The target is an inorganic diphosphatase from Gammaproteobacteria, an enzyme that splits pyrophosphate into phosphate; the sequence may be one domain of it.

Target sequence: MIRCRPVGVLKMTDESGEDAKLVAVPHTKLSKEYDHINDVNDLPELLKAQITHFFEHYKDLEKGKWVKVDGWDNAEAAKAEIVASFERAKQK

The binder is a 68-residue minibinder, built mostly from β-strands.

Starting design: GEEIDVELYFPPAAAAAEVEVEVEEGEVEVIVLDEVEVALDDEEIRALLYIFKRNGRPFFIIKLRRPQ

Folding the sequences together gives this model.
């Protein structure tokens, strides 16, 4: 069990539609090393580039699959996506 | 300037995980539970977890599974 807090979201689209990747860091009770990271612009730029590159290409060897990375969004957008995902699951 | 070292590990194959969300006073927290059993119906929220490391520190990338 790892308690995390969201700090950003990578918006992307694939062959199945809109897809998002949440970025989270350990809660301050687990580690104080992330206390300076509270929003997407606090993430190291090379880390964001690494994440972007991985998701742009991780389906390259799978025929018929593709990814388009749309960009990064802030922690507020990440939290909204999490809540919306859980609300959609509850509706059935 | 200083060179910034990026540790490039292939993330492990995406692992199924169960997540819980806590919402308090405008804060949203994600609790990632260890999950070894993934035979769930399509009405439950599951996640794929990717771990990226920067200078030995992990960052959690979470894909919430779309319904269907």
């Amino acid at each position: 069990m790892i308690r995390c807090r969201p700090v950003g979201v990578l918006k992307m689209t694939d062959e199945s539609g809109e897809d998002a990747k949440l970025v989270a860091v350990p809660h301050t009770k687990l580690s104080k090393e992330y206390d300076h990271i509270n929003d997407v612009n606090d993430l190291p730029e090379l880390l964001k580039a690494q994440i972007t590159h991985f998701f742009e290409h991780y389906k390259d060897l799978e025929k018929g699959k593709w990814v388009k990375v749309d960009g990064w969004d802030n922690a507020e957008a990440a939290k909204a996506e999490i809540v919306a995902s859980f609300e959609r699951a509850k509706q059935k | 300037g200083e060179e910034i070292d990026v540790e490039l590990y292939f993330p492990p194959a995406a692992a199924a995980a169960e997540v819980e969300v806590e919402v308090e006073e405008g804060e949203v927290e994600v609790i990632v539970l260890d999950e070894v059993e993934v035979a769930l119906d399509d009405e439950e929220i599951r996640a794929l977890l990717y771990i990226f490391k920067r200078n030995g520190r992990p960052f959690f990338i979470i894909k919430l599974r779309r319904p269907q």

Every structure here is computed, and so is every verdict on binding, which is read from predicted interfaces rather than measured at the bench.

In the starting model, the binder sits against two strands of the target and the helices beside them. The binder's last strand, residues 57 to 64, runs along the target strand around Leu22 to Ala24, with Phe60 and Ile62 sharing backbone hydrogen bonds with Ala24 and Leu22. Its third strand pairs in the same way with Ile2 and Cys4 at the target's N-terminal end. Between these edges lies a greasy patch: the binder's Tyr50, Phe52, Phe59 and Ile61 meet the target's Leu47, Ile51, Phe54 and Phe55, while Ile45 rests on Phe86 and Ala89. Charged pairs ring the rim, including the binder's Arg66 with the target's Asp14, and Lys63 with Asp19. Each design below is compared with the working design, the best so far.

### Arg66Pro

This replacement sits in the binder's C-terminal loop. The design ranks level with the starting design, which stays the working design. Arg66 forms a salt bridge with the target's Asp14 and lies against Asp19; Pro66 gives up both and touches Ala89 instead. One possible reading is that a charged pair at the rim adds little here.

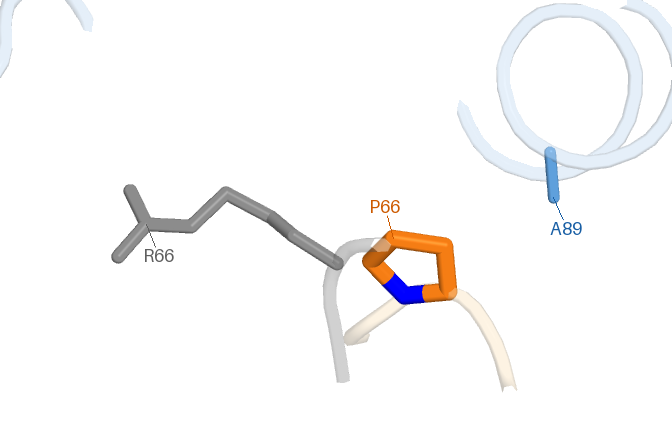
Arg66Pro, with the old side chain in gray, the new one in orange and the target's Ala89 in blue. Here and below, any dashes link polar atoms that lie close in one sampled model; the text follows the consensus of the predictions, so the two can differ.

### Ile4Val

Here a slightly smaller aliphatic side chain goes into the N-terminal loop. Predicted binding is essentially unchanged, and the replacement is not kept. Neither Ile4 nor Val4 has a lasting contact with the target. Elsewhere, the binder's Arg57 gains a salt bridge with Glu33 while Ile62 loses its packing against Leu22. The similar size and greasiness of the two side chains fit the flat result.

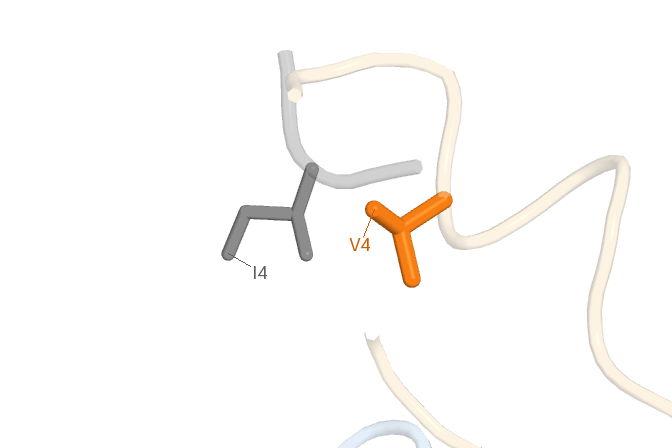
Ile4Val in the N-terminal loop, with no target residue close enough to be drawn.

### Phe60Pro

Position 60 is in the middle of the last strand, and proline replaces its aromatic ring. The result is a large predicted loss, so Phe60 stays. In the working design, Phe60 covers the target's Ile2, Cys4, Ala24 and Pro26, and its backbone bonds to that of Ala24. With Pro60, the model no longer places the residue reliably. The likely problem is the loss of a broad aromatic surface from a greasy site.

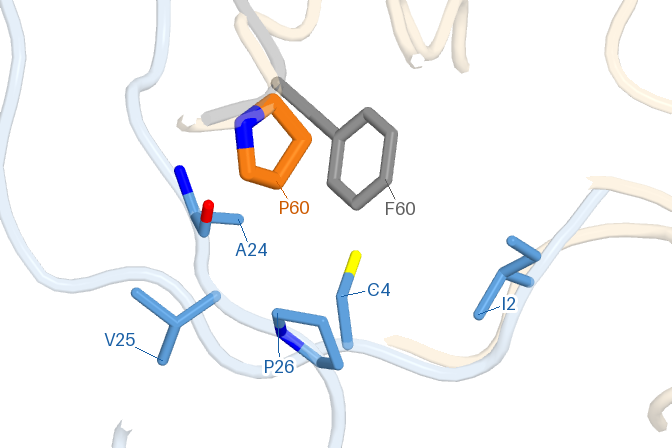
Phe60Pro beside the target's Ile2, Cys4, Ala24, Val25 and Pro26.

### Glu7Asp

This replacement, in the first strand, keeps the negative charge but shortens the side chain. It ranks higher, and Asp7 is carried forward. Glu7 has no lasting partner on the target, whereas Asp7 forms a salt bridge with the target's Arg3. The binder's Arg57 also pairs with Glu33. The new attraction between opposite charges at Arg3 probably contributes to the gain.

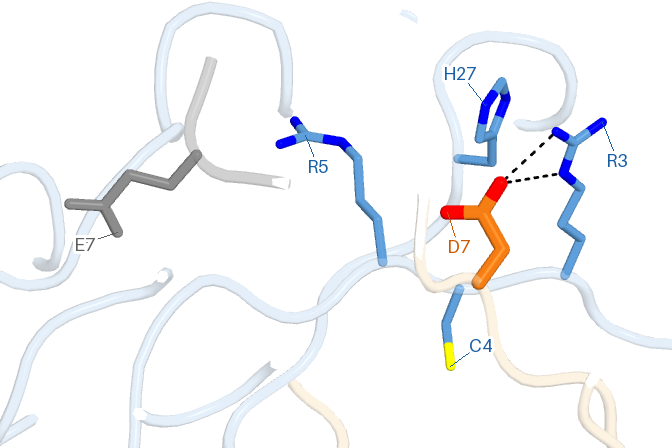
Glu7Asp near the target's Arg3, Cys4, Arg5 and His27.

### Gly26Glu

Glycine, which has no side chain, gives way to glutamate at the start of the third strand. The design is predicted to improve binding, and Glu26 joins Asp7 in the working design. Neither residue has a lasting contact with the target, and no other contact change appears, so the interface does not explain the gain.

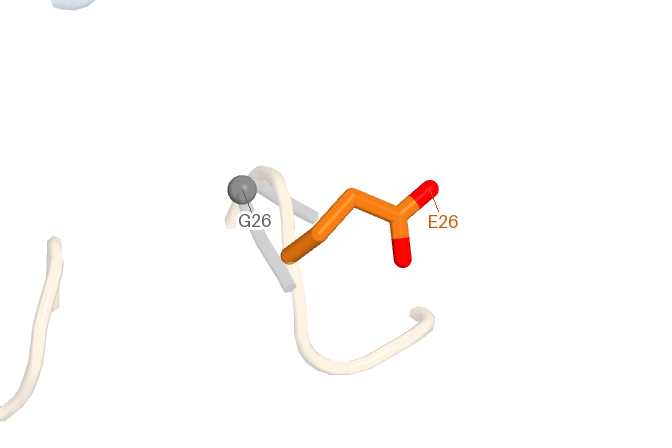
Gly26Glu in the third strand, with no target residue close enough to be drawn.

### Val21Gln with Ile61Val

One replacement puts a polar side chain in the second strand; the other trims an aliphatic one in the last strand. Together they rank lower, and neither is kept. Position 21 has no lasting target contact before or after, and Val61 still meets the same target residues as Ile61: Lys21, Ile51 and Phe55. The contacts therefore do not account for the loss, and the pair cannot say which replacement is responsible.

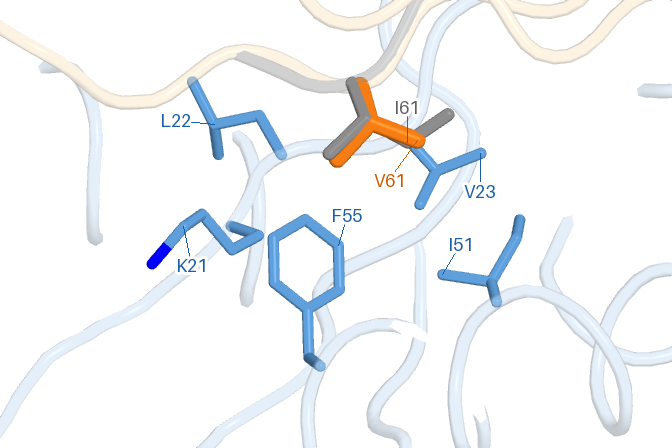
Ile61Val beside the target's Lys21, Leu22, Val23, Ile51 and Phe55.

### Ile45Arg

At position 45 in the fifth strand, a long charged side chain replaces a greasy one. Predicted binding is much weaker, and Ile45 is retained. Ile45 rests on the target's Phe86. Arg45 still touches that ring and even gains a hydrogen bond to Ser85, but the binder's Leu64 loses its own contact with Ser85. Burying a positive charge against an aromatic ring and its apolar surroundings probably costs more than the new hydrogen bond returns.

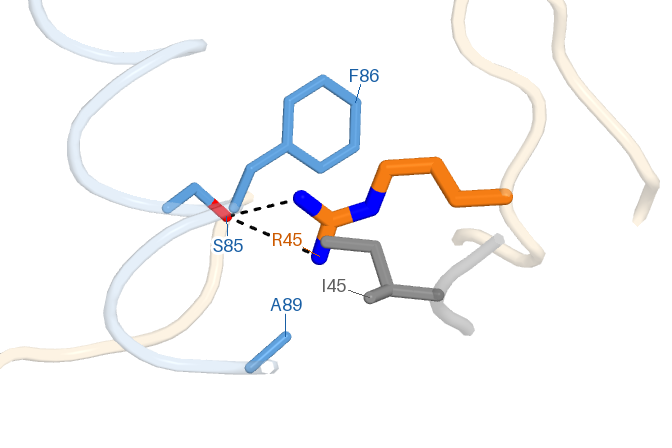
Ile45Arg beside the target's Ser85, Phe86 and Ala89.

### Glu27Ser, Leu48Thr and Arg57Glu

These three replacements fall in the third, fifth and last strands. The trio brings a predicted gain, and all three are carried forward. Locally, that is surprising. Glu27 hydrogen-bonds to the target's Gln50, which Ser27 only grazes; position 48 has no lasting contact either way; and Arg57 trades a salt bridge with Glu33 and packing on Tyr34 for a like charge close to Glu33.

Elsewhere, the binder's Val21 now meets Phe54, Val23 meets Gln50, and the backbone of Gly1 hydrogen-bonds to Glu76, although Leu64 drops its contact with Ile82. The extra apolar contact at Phe54 may help, but no single replacement can be credited.

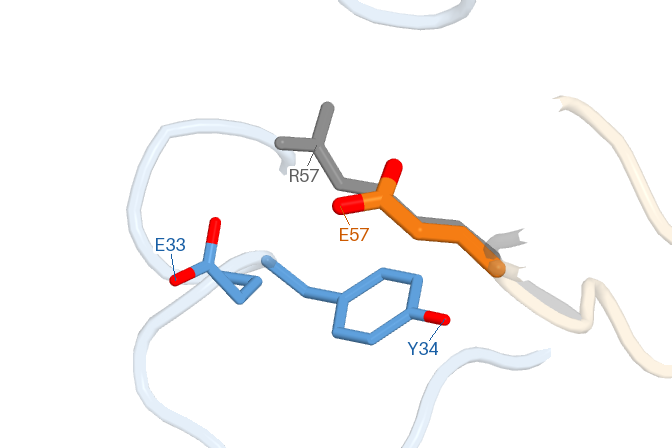
Arg57Glu beside the target's Glu33 and Tyr34.

### Phe52Tyr

This replacement adds a single hydroxyl group to an aromatic ring in the fifth strand. It ranks far lower, and Phe52 stays. In the working design, Phe52 sits against the target's Ile51, Phe54 and Phe55; Tyr52 has no reliably predicted placement. A polar hydroxyl is probably unwelcome among such greasy neighbours.

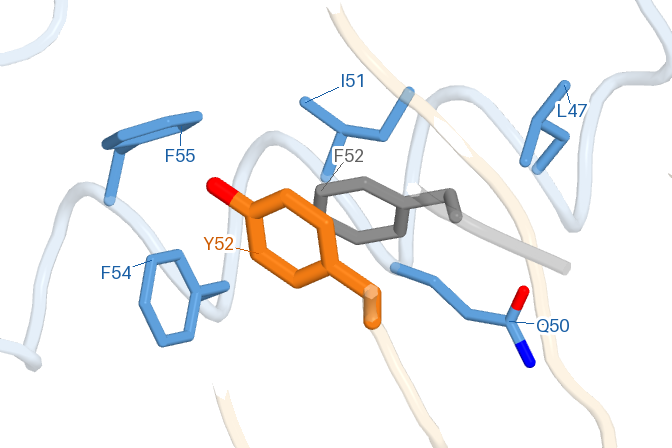
Phe52Tyr among the target's Leu47, Gln50, Ile51, Phe54 and Phe55.

### Glu43Trp

A bulky aromatic replaces an acid at the start of the fifth strand. The design is predicted to impair binding, so Glu43 remains. Glu43 lies against the target's Phe86 and Lys90; Trp43 covers Ile82, Val83 and Phe86 but leaves Lys90. The whole binder also shifts, losing the N-terminal contacts with Lys79 and Glu76 while Val36 and Glu37 pick up Met1 and Ile2. Losing a negative charge beside Lys90 may be part of the cost.

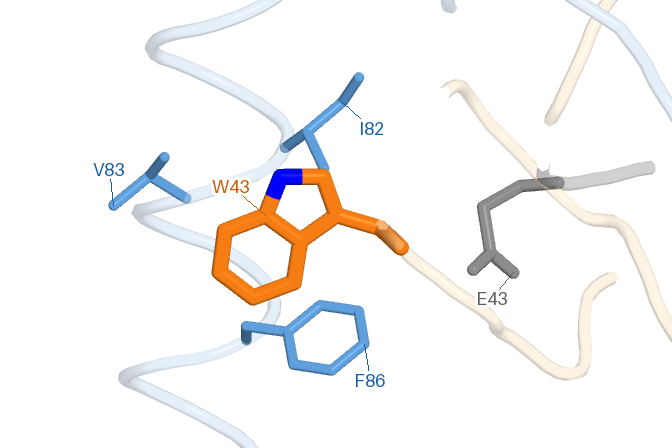
Glu43Trp beside the target's Ile82, Val83 and Phe86.

### Glu43Trp with Pro67Glu

The same tryptophan now comes with an acid in the C-terminal loop. Again the design ranks lower than the working design, which is unchanged. Trp43 spreads over the target's Lys79, Ile82, Val83 and Phe86, once more without Lys90, while Glu67 loses the contact Pro67 has with Arg88. The binder shifts here too, and its N-terminal contacts with Lys79 and Glu76 disappear. The missing acid near Lys90 remains a plausible reason, though the share due to Pro67Glu is unknown.

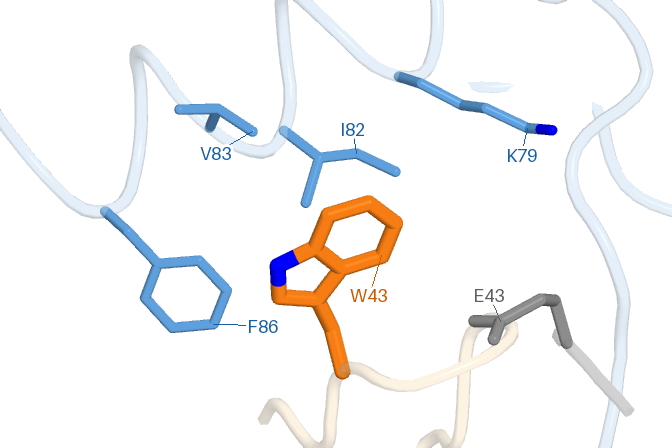
Glu43Trp, from the design that also carries Pro67Glu, beside the target's Lys79, Ile82, Val83 and Phe86.

### Arg54Gln

In the fifth strand, a neutral polar side chain replaces a positive one. Predicted binding holds steady, and Arg54 stays. Arg54 touches the target's Pro44 and Leu47; Gln54 keeps only Pro44. Other changes run both ways: the binder's Glu57 gains a hydrogen bond to Tyr34, while Phe52 loses Phe55 and Gly1 loses Glu76. The contacts lost and gained may roughly cancel.

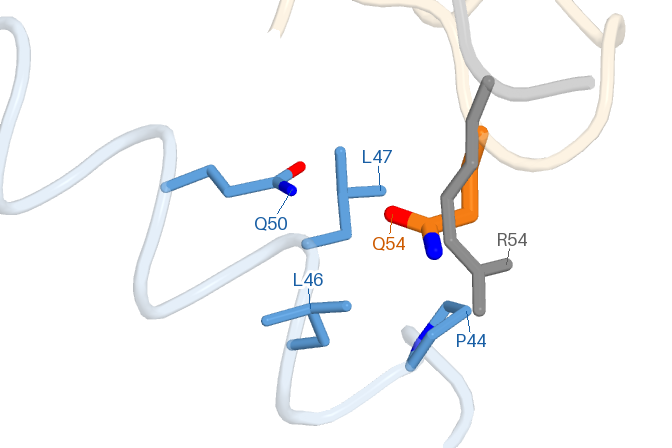
Arg54Gln near the target's Pro44, Leu46, Leu47 and Gln50.

### Val38Trp, Phe60Tyr and Leu64Asp

This design enlarges a side chain in the fourth strand, adds a hydroxyl at position 60 and puts an acid near the end of the last strand. The combination brings a predicted loss, and none of it is kept. Trp38 reaches the target's Leu22, Ile82, Ser85 and Phe86, where Val38 has only a glancing touch on Phe86. Tyr60 keeps every contact of Phe60.

Asp64 gains a salt bridge with Arg88 and a hydrogen bond to Ser85, but gives up Leu22 and sits close to Glu81, another acid. That swap of greasy contact for charge may hurt, though the trio does not isolate it.

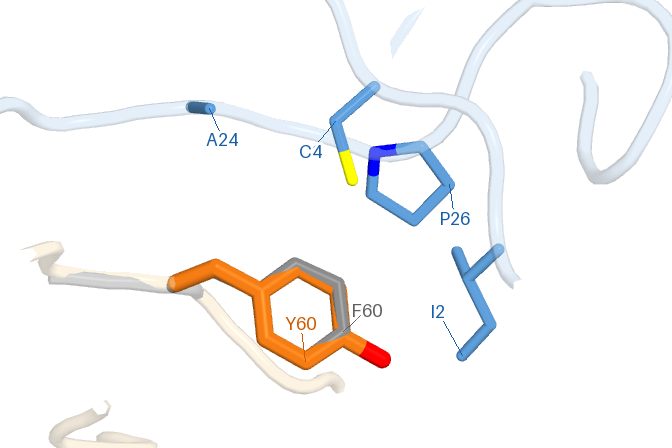
Phe60Tyr beside the target's Ile2, Cys4, Ala24 and Pro26.

### Phe60Gln

Glutamine now stands at position 60, alone. The outcome is a large predicted loss, and Phe60 stays. The aromatic contacts with the target's Ile2, Cys4 and Pro26 have no dependable replacement, because the model cannot settle Gln60 at the interface. A polar, non-aromatic side chain seems a poor match for this apolar site.

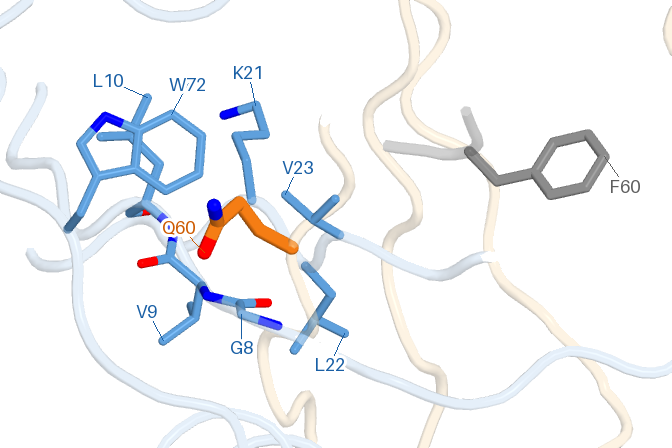
Phe60Gln, laid onto the earlier design's pose, with the target's Gly8, Val9, Leu10, Lys21, Leu22, Val23 and Trp72 drawn.

### Glu44Leu

Beside Glu43 in the fifth strand, an acid becomes a greasy side chain. The design ranks about equal to the working design, which keeps Glu44. Both side chains only brush the target's Phe86, so a change in polarity here probably has little to act on.

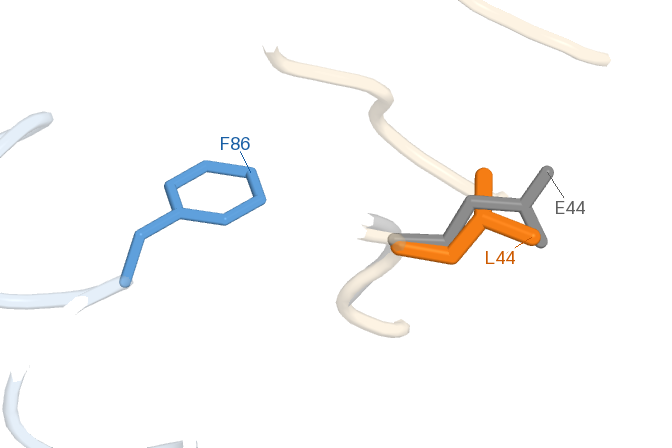
Glu44Leu beside the target's Phe86.

### Val6Pro with Tyr50Phe

Proline enters the first strand while a tyrosine in the fifth loses its hydroxyl. Predicted binding is far weaker, and both replacements are dropped. Val6 shares a backbone hydrogen bond with the target's Cys4 and packs on Ile82; Pro6 has no lasting contact. Phe50 keeps all of Tyr50's neighbours: Phe54, Phe55 and Tyr58. The binder also shifts and loses its N-terminal contacts. Proline, which lacks a backbone N–H, is the likelier culprit, but the two are not tested apart.

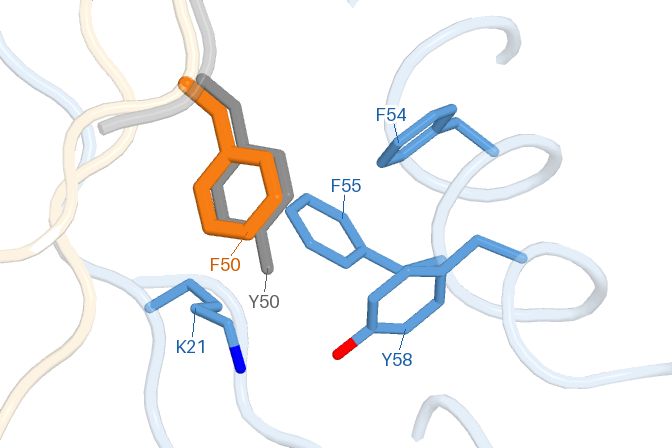
Tyr50Phe beside the target's Lys21, Phe54, Phe55 and Tyr58.

### Glu26Asp with Phe60Gln

Glutamine returns at position 60, alongside a shorter acid at 26. The pair ranks far lower, and the working design stands. Glu26 now touches the target's Leu46, and its backbone hydrogen-bonds to Gln50; neither Asp26 nor Gln60 is placed reliably. Losing the aromatic ring at 60 again offers a sufficient explanation, leaving the effect of Glu26Asp unknown.

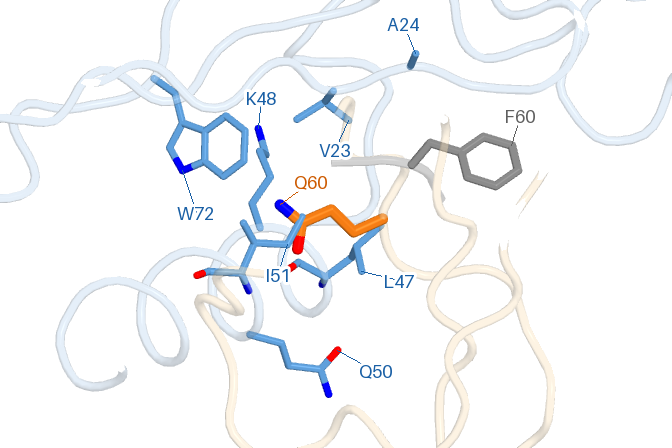
Phe60Gln, from the design that also carries Glu26Asp, laid onto the earlier design's pose with the target's Val23, Ala24, Leu47, Lys48, Gln50, Ile51 and Trp72 drawn.

### Asp7Glu with Phe60Tyr

One replacement restores the longer acid in the first strand; the other adds a hydroxyl at position 60. Together they leave predicted binding about where it was, and neither is kept. Glu7 retains the salt bridge with the target's Arg3 and the contact with Met1. Tyr60 still covers Ile2 and Pro26 and keeps the backbone bond to Ala24, losing only Cys4. Preserving the charge at 7 and the aromatic ring at 60 fits the small effect.

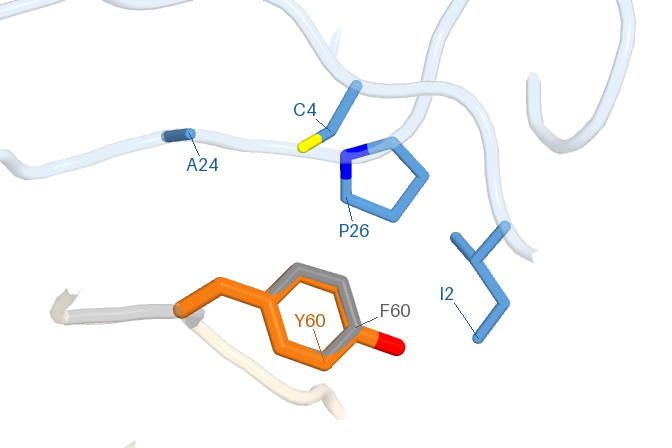
Phe60Tyr, from the design that also carries Asp7Glu, beside the target's Ile2, Cys4, Ala24 and Pro26.

### Gly1Ser with Asp5Thr

Both replacements are in the N-terminal loop: one adds a small hydroxyl side chain, the other removes a negative charge. The pair ranks higher and is carried forward. Ser1 keeps a hydrogen bond to the target's Glu76 and now packs against it too, while Thr5 stays against Arg3 as Asp5 does. The binder's Arg66 also gains contact with Ser16. The added contacts may help, but the gain cannot be divided between the two replacements.

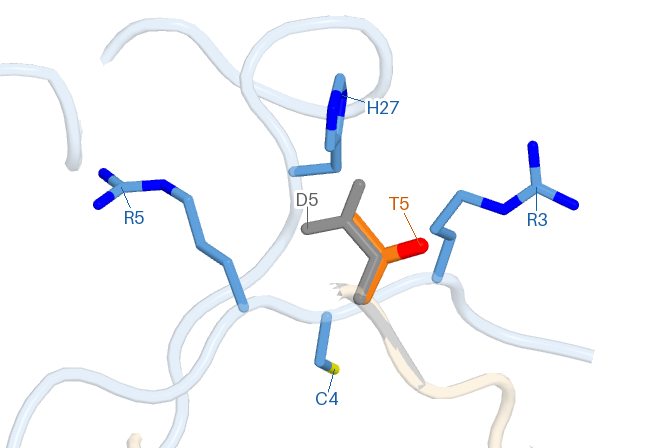
Asp5Thr near the target's Arg3, Cys4, Arg5 and His27.

### The final design

The best design overall is this last working design. It carries Gly1Ser, Asp5Thr, Glu7Asp, Gly26Glu, Glu27Ser, Leu48Thr and Arg57Glu, and it ranks far higher than the starting design.

Final design: SEEITVDLYFPPAAAAAEVEVEVEEESVEVIVLDEVEVALDDEEIRATLYIFKRNGEPFFIIKLRRPQ

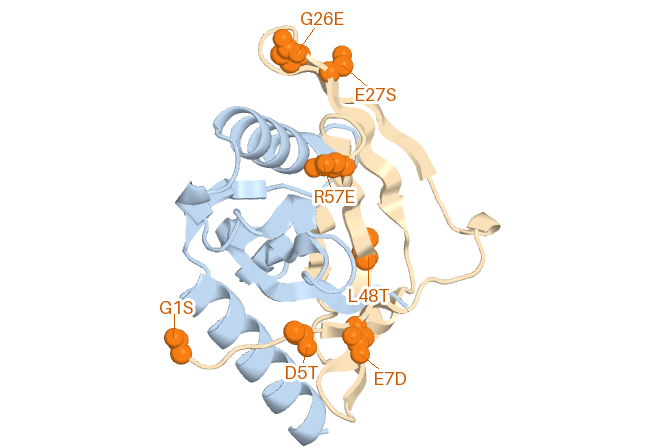
The whole final complex, with the target in pale blue, the binder in pale orange and the side chains that differ from the start as orange spheres.

### What this target wants from a binder

The predictions favor a binder that pairs strands with both exposed edges of the target. In the final model, the last strand bonds to Leu22 and Ala24, while the first strand, through Val6 and Leu8, bonds to Cys4 and Ile2, a role the third strand plays at the start. Proline in these strands is best avoided: it accompanies large predicted losses at 60, and at 6 in a paired design.

Position 60 needs an aromatic side chain over Ile2, Cys4, Ala24 and Pro26. Proline and glutamine both fail badly in prediction, while tyrosine is tolerated alongside Asp7Glu. Position 52 is stricter, favoring phenylalanine over tyrosine against Leu47, Ile51 and Phe54. Position 45 calls for a greasy side chain against Phe86 and Ala89, not arginine. Leucine at 64 looks preferable to aspartate, though that evidence comes from a combination.

Charge matters at selected points. An acid at 7 suits Arg3, and either length serves in the later design. Glutamate at 43, beside Lys90, is favored over tryptophan, even though tryptophan covers more apolar surface.

Other positions are more forgiving. Replacements at 4, 44 and 54 change little, as does Arg66Pro in the starting design, although Arg66 makes more contacts in the final one. The gains involving positions 1, 5, 27, 48 and 57 come from combinations, and the gain at 26 has no visible contact behind it, so these are better treated as leads than as rules.